Q: How does a small helical protein grip a site that mixes exposed hydrophobic side chains, acidic groups and loop backbone? The target is 1,4-dihydroxy-2-naphthoyl-CoA hydrolase from Actinomycetota: MSGSALIDLEIESSTEGEVRARVPVTDGLKQPLGLVHGGVYAVIADALTAGDGRVVTSQTSFLRPVVSGTMAVVARRRHSGRTTAVWETDVADGEGRLCAVVRTTVARG

The starting design is an 80-residue minibinder: MKSIKDMVKDAIELLEKRGLTENKYTKRFIKIITEVANEVRTAHQARLLRLYIFGYFEDLGIEMPEYIDKMMEELVKNNQ

Backbone model:
Amino acid sequence: MSGSALIDLEIESSTEGEVRARVPVTDGLKQPLGLVHGGVYAVIADALTAGDGRVVTSQTSFLRPVVSGTMAVVARRRHSGRTTAVWETDVADGEGRLCAVVRTTVARG
Amino acid sequence: MKSIKDMVKDAIELLEKRGLTENKYTKRFIKIITEVANEVRTAHQARLLRLYIFGYFEDLGIEMPEYIDKMMEELVKNNQ
């Protein structure tokens, strides 16, 4: 589960429709100004929701920059249909402040 | 058709042309995507690498050539 070479994703819990994880902020996740770059949030959300099917869309809302520490991540399924699921992934910083929200649409079989 | 490694190489050359490779975070980014490109084996891994790279360029405000962006999208779709 934490096998992605791009991020160190550690699953804390995984239940029906909800996955909680942590991601340490390493220098490899940062853009030239020292902030976590937007691609990181998309990778996190894709990695956490791809088990439900094939991710076909992804949209990120950037709310607050992340600089250091460990991100707390919660992915929750907001809709579950026969052919489509919608997930929302909240990324918070080490102080619990919401920094990004990623919405993914997953196609099922 | 270009390989995933070739497409990553082209993206890195764009960073070099823009003079961004002196920054320590850019150097680390380049090292990571180079290493990961050598280890990509599945369509999901290729998609994750694309998201990582594309998001980095978006944050920098650097336009990727349309052909590179389109080729990476097509490669990911075809490997699913």

A: It has to cover nonpolar surface while leaving polar groups either paired or in water. Each round compares a substitution with the parent, the best design so far. All structures and outcomes here come from computation, with none measured experimentally.

Q: What does p.Leu48Met do in the binder's third helix?

A: Predicted affinity is about level, so the parent stays. Leucine rests against target Val43 and Asp46, whereas the more flexible methionine only grazes them, along with Leu6 and Ala47.

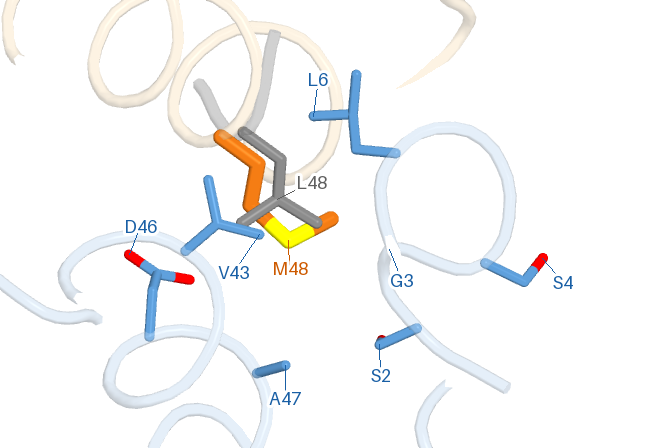
The p.Leu48Met site, with the old side chain gray, the new one orange and target residues, including Leu6, Val43, Asp46 and Ala47, blue. Dashes in these pictures mark polar contacts in a single prediction; the text goes by what most predictions agree on, which may be fewer bonds.

Q: And p.Leu51Gln, a turn further along?

A: The modelled interaction gets weaker. Leucine covers target Ala42 and Asp46, while glutamine keeps only Ala42. A polar amide is probably a poorer cover for this helical surface.

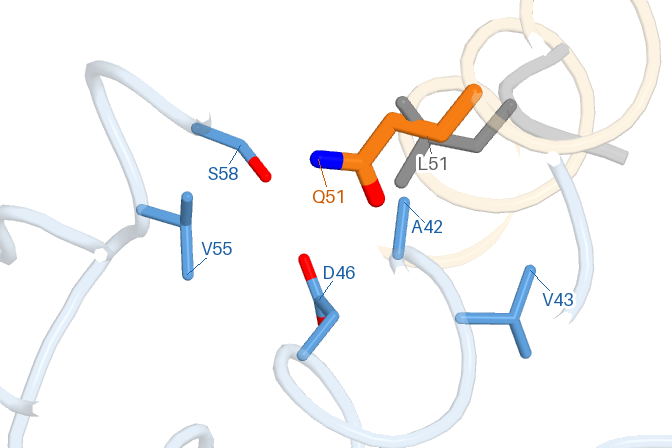
The p.Leu51Gln substitution beside target Ala42, Val43 and Asp46.

Q: What about p.Val36Ile in the second helix?

A: It is disfavored by the calculation. Valine touches target Ala5 and Leu6, isoleucine just Leu6. The salt bridge from binder Arg47 to target Asp46 also disappears, suggesting that the larger branched side chain shifts how the binder sits.

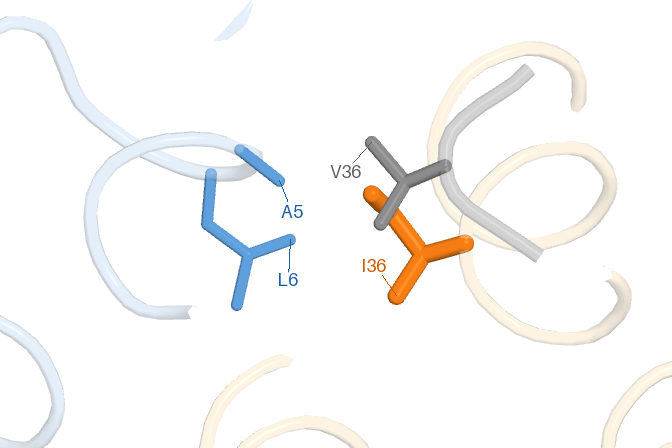
The p.Val36Ile substitution with target Ala5 and Leu6.

Q: How does p.Tyr25Lys fare, early in that helix?

A: Predicted affinity falls sharply. Tyrosine spreads across target Asp27, Lys30, Gln31, Pro32 and Gly34. The lysine variant cannot be placed reliably, so its contacts are unknown, but losing the broad ring is a plausible cause.

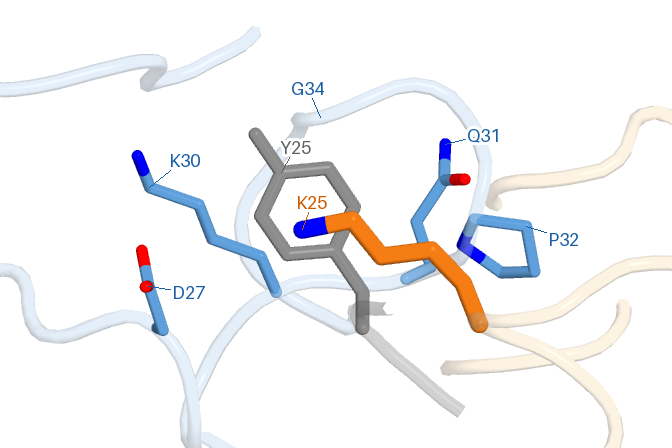
The p.Tyr25Lys site with target Asp27, Lys30, Gln31, Pro32 and Gly34.

Q: And p.Asn23Leu, in the preceding loop?

A: The calculation strongly disfavors it. Asparagine lies against target Pro32 and hydrogen-bonds to its backbone. A leucine side chain cannot make that bond, though this variant yields no dependable binding geometry to inspect.

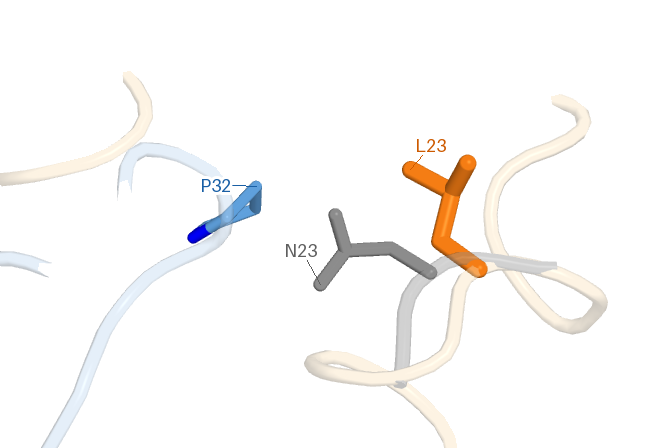
The p.Asn23Leu variant laid onto the parent's pose, near target Pro32.

Q: What happens with p.Val36Glu?

A: Predicted affinity rises, and this becomes the parent. Glutamate keeps the contact with target Leu6 and loses Ala5, which does not explain the gain. Possibly it suits the helix better than the beta-branched valine or isoleucine.

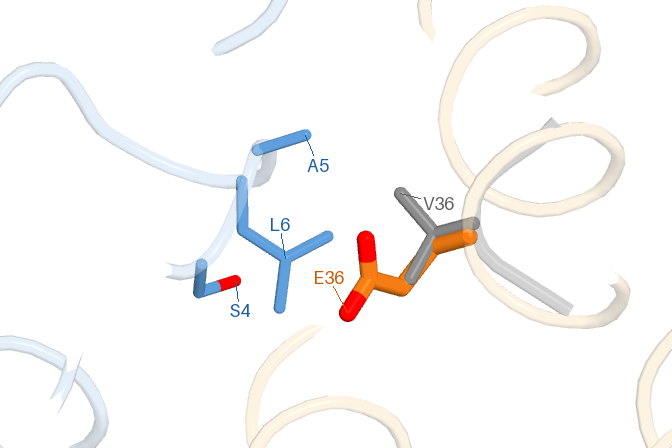
The p.Val36Glu substitution beside target Ser4, Ala5 and Leu6.

Q: Does p.Arg28Thr, also in the second helix, matter?

A: The modelled interaction hardly changes, and arginine stays. It touches target Gly28 in the parent, while threonine touches Asp27 and Gly28, so neither length nor positive charge seems essential here.

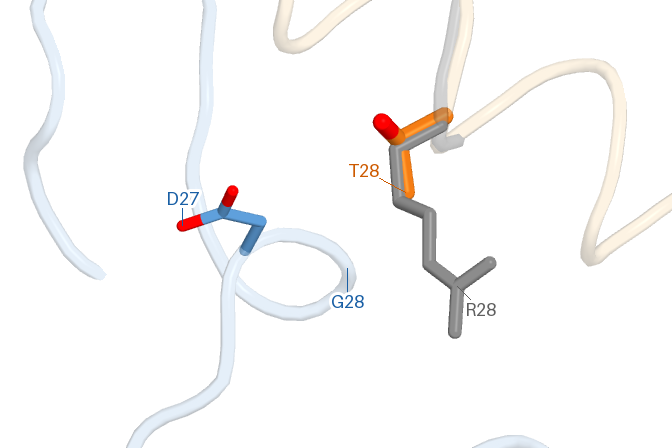
The p.Arg28Thr substitution with target Asp27 and Gly28.

Q: What about p.Asp59Asn in the third helix?

A: The modelled interaction gets much weaker. Aspartate sits against target His37, whereas asparagine merely brushes Gln31, His37 and Gly38. The two side chains are nearly the same size, which points to the carboxylate's charge or its hydrogen-bond acceptors as the useful feature.

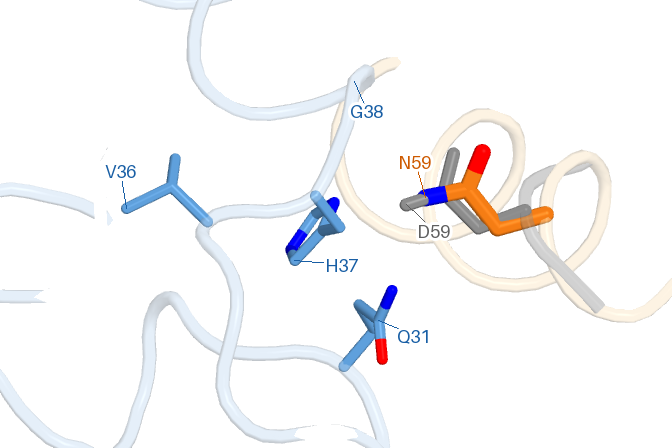
The p.Asp59Asn substitution near target Gln31, His37 and Gly38.

Q: How does p.Asn23Ile compare with the parent?

A: Predicted affinity falls steeply. Isoleucine still meets target Pro32, and binder Leu20 joins it, but the backbone hydrogen bond is gone. Together with the leucine result, this suggests that nonpolar contact cannot replace that bond.

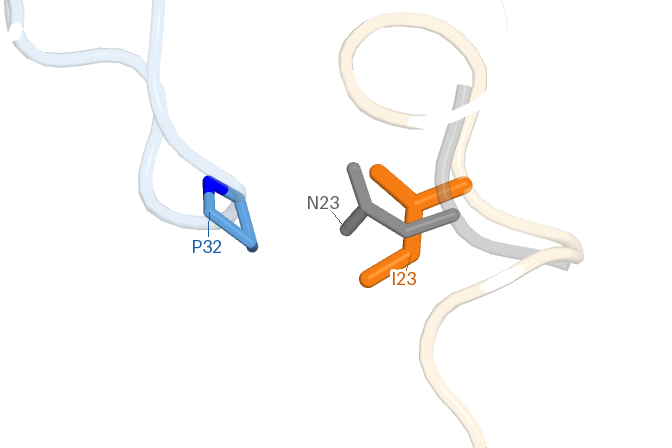
The p.Asn23Ile substitution beside target Pro32.

Q: And p.Tyr25His?

A: It is disfavored by the calculation. Histidine keeps target Asp27 and Lys30 and adds a hydrogen bond to the Asp27 backbone, but gives up Pro32 and Gly34. Tyrosine's wider reach appears to be worth more than the new bond.

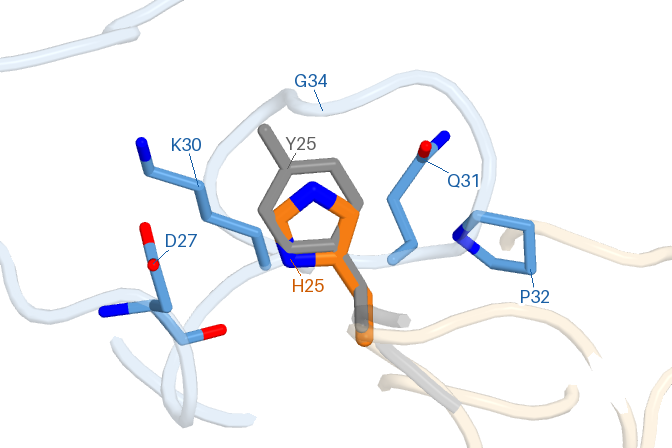
The p.Tyr25His substitution with target Asp27, Lys30, Pro32 and Gly34.

Q: What does p.Glu73Pro do in the fourth helix?

A: The modelled interaction gets stronger, so Pro73 joins Glu36 in the parent. Neither glutamate nor proline contacts the target steadily, and a hydrogen bond from the binder's Tyr56 backbone to target His37 is lost. The contacts leave this gain unexplained, although proline might alter the binder's shape.

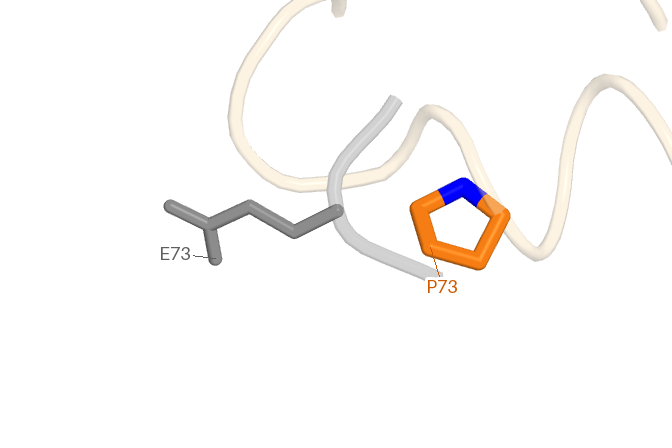
The p.Glu73Pro site, with the old binder laid onto the new pose and no target residue close enough to draw.

Q: And p.Tyr52Phe, in the third helix?

A: The calculation favors it, and it is carried forward. Removing the hydroxyl sacrifices a hydrogen bond to the backbone of target Gly28, but the ring keeps Leu6, His37 and Val43 and adds Leu29 and Val40. This largely nonpolar pocket probably suits a plain ring better. Elsewhere, binder Glu36 gains a hydrogen bond to the target's Ala5 backbone, and the bond from binder Tyr56 to target His37 returns.

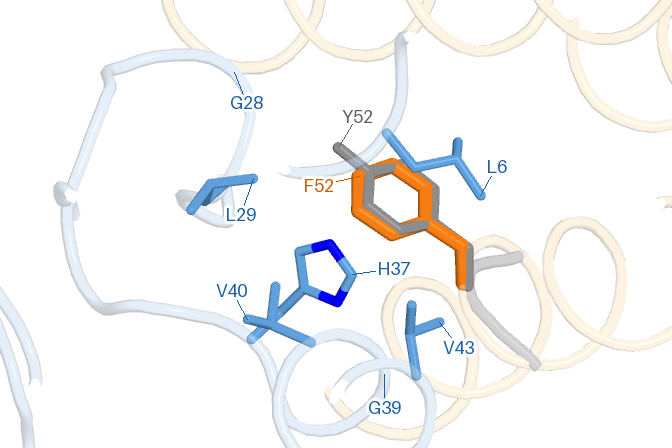
The p.Tyr52Phe substitution among target Leu6, Gly28, Leu29, His37, Val40 and Val43.

Q: What about p.Gly55Ser, one turn along?

A: Predicted affinity falls a long way. Glycine lies lightly against target His37, Gly38 and Gly39. Serine hydrogen-bonds to the Gly39 backbone, but binder His44, Arg47 and Leu51 lose packing against target Ala50, Asp46 and Ala42, respectively. Even a small side chain may wedge the helix away.

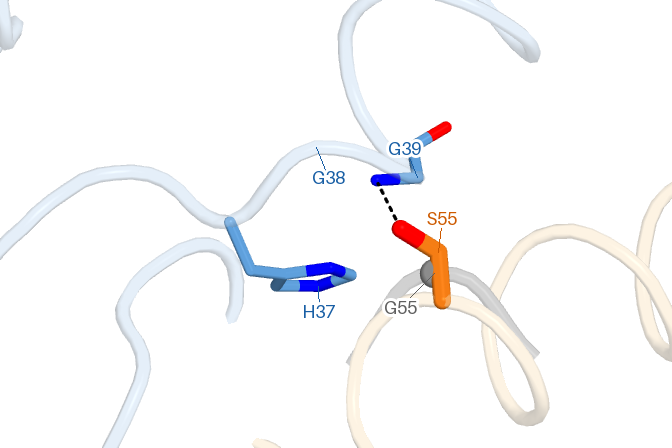
The p.Gly55Ser substitution facing target His37, Gly38 and Gly39.

Q: How does p.His44Asn fare, near the start of that helix?

A: The calculation is essentially indifferent, so histidine remains. It hydrogen-bonds to target Asp46 and touches Ala50, while asparagine makes no lasting contact. Those interactions seem to contribute little on their own.

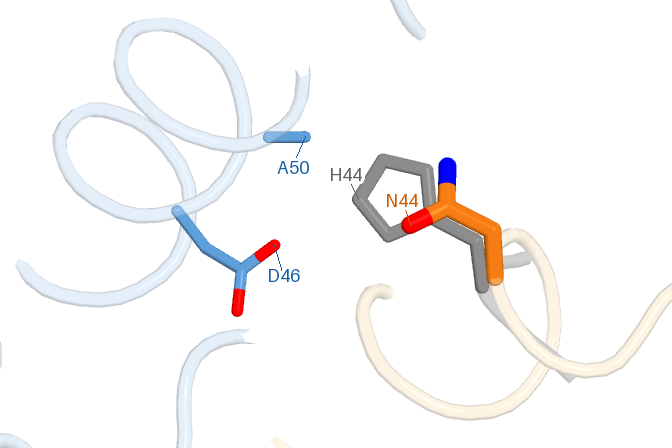
The p.His44Asn substitution with target Asp46 and Ala50.

Q: And p.Thr26Gly, in the second helix?

A: Predicted affinity stays about the same, and the parent is kept. Threonine only skims target Pro32, and glycine has no steady contact. Binder Asn23 loses its hydrogen bond to Pro32 here too, so that bond may not fully explain the preference for asparagine.

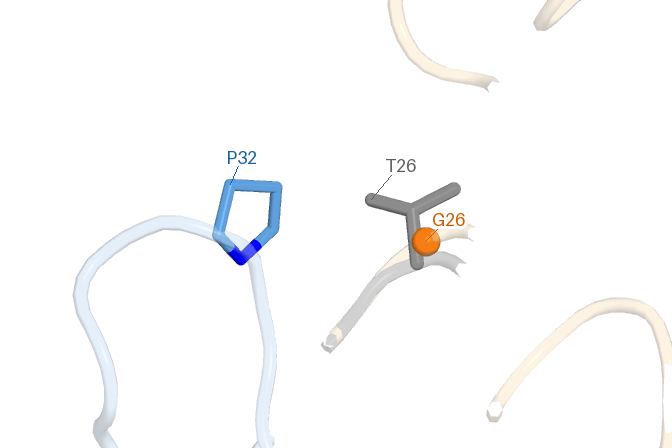
The p.Thr26Gly substitution near target Pro32.

Q: What comes of p.Ile32Arg in the same helix?

A: The modelled interaction is about as strong as before, so isoleucine stays. Both residues contact target Leu6 and Gly28. Arginine also reaches target Leu29 and hydrogen-bonds to the target's Thr26 and Leu6 backbone. The cost of partly burying a charge may cancel those additions.

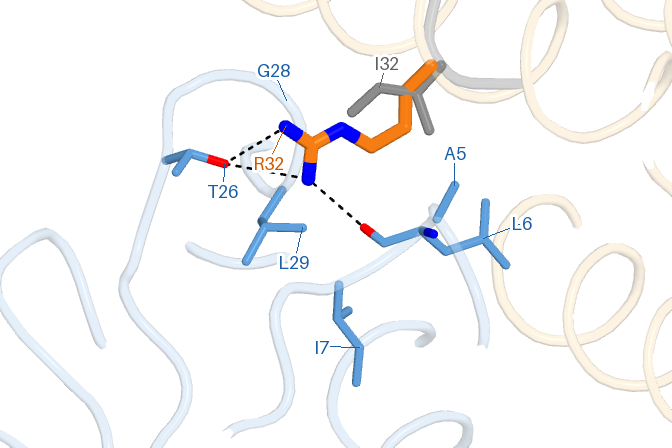
The p.Ile32Arg substitution with target Leu6, Thr26, Gly28 and Leu29.

Q: And p.Arg47Asp, in the third helix?

A: Predicted affinity falls. Arginine lies against target Asp46 and forms a salt bridge with it, whereas aspartate holds no steady contact. The shorter side chain probably cannot reach, and like charges would repel.

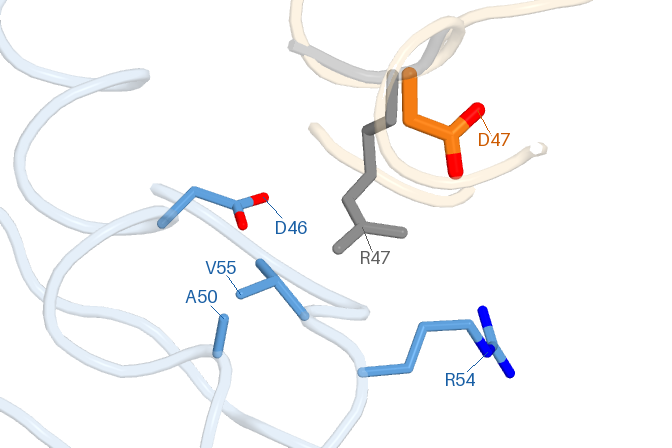
The p.Arg47Asp substitution near target Asp46, Ala50, Arg54 and Val55.

Q: Which design comes out best overall?

A: The one carrying p.Val36Glu + p.Tyr52Phe + p.Glu73Pro. The calculation strongly favors it over the start, and its interface is predicted with confidence. Its sequence is: MKSIKDMVKDAIELLEKRGLTENKYTKRFIKIITEEANEVRTAHQARLLRLFIFGYFEDLGIEMPEYIDKMMPELVKNNQ

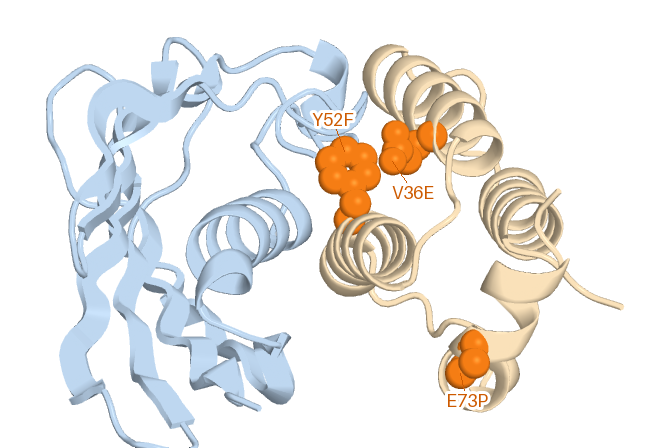
The whole final complex, with the target pale blue, the binder pale orange and the side chains that differ from the start as orange spheres.

Q: So what does this target want from a binder?

A: The predictions favor a nonpolar face on the binder's third helix. Phe52 fills the pocket formed by target Leu6, Leu29, His37, Val40 and Val43, while binder Leu48 and Leu51 cover the helix around target Val43. They also favor tiny Gly55 where the chains approach closely, and two charged binder residues: Arg47 opposite target Asp46, and Asp59 beside target His37.

Around target Pro32, the predictions prefer the binder's broad Tyr25 ring and polar Asn23. Binder Tyr56 and Leu60 also sit there, though no round tests them. Glutamate is preferred at binder position 36, and so is proline at 73, for no reason visible in the contacts. Binder positions 26, 28, 32, 44 and 48 each tolerate the one alternative tried.

The changes predicted to hurt are aliphatic residues at 23, lysine or histidine at 25, isoleucine at 36, reversed charge at 47, a polar amide at 51, added bulk at 55 and a neutral amide at 59. An extra hydrogen bond is no guarantee of higher predicted affinity here, especially when it comes at the expense of packing.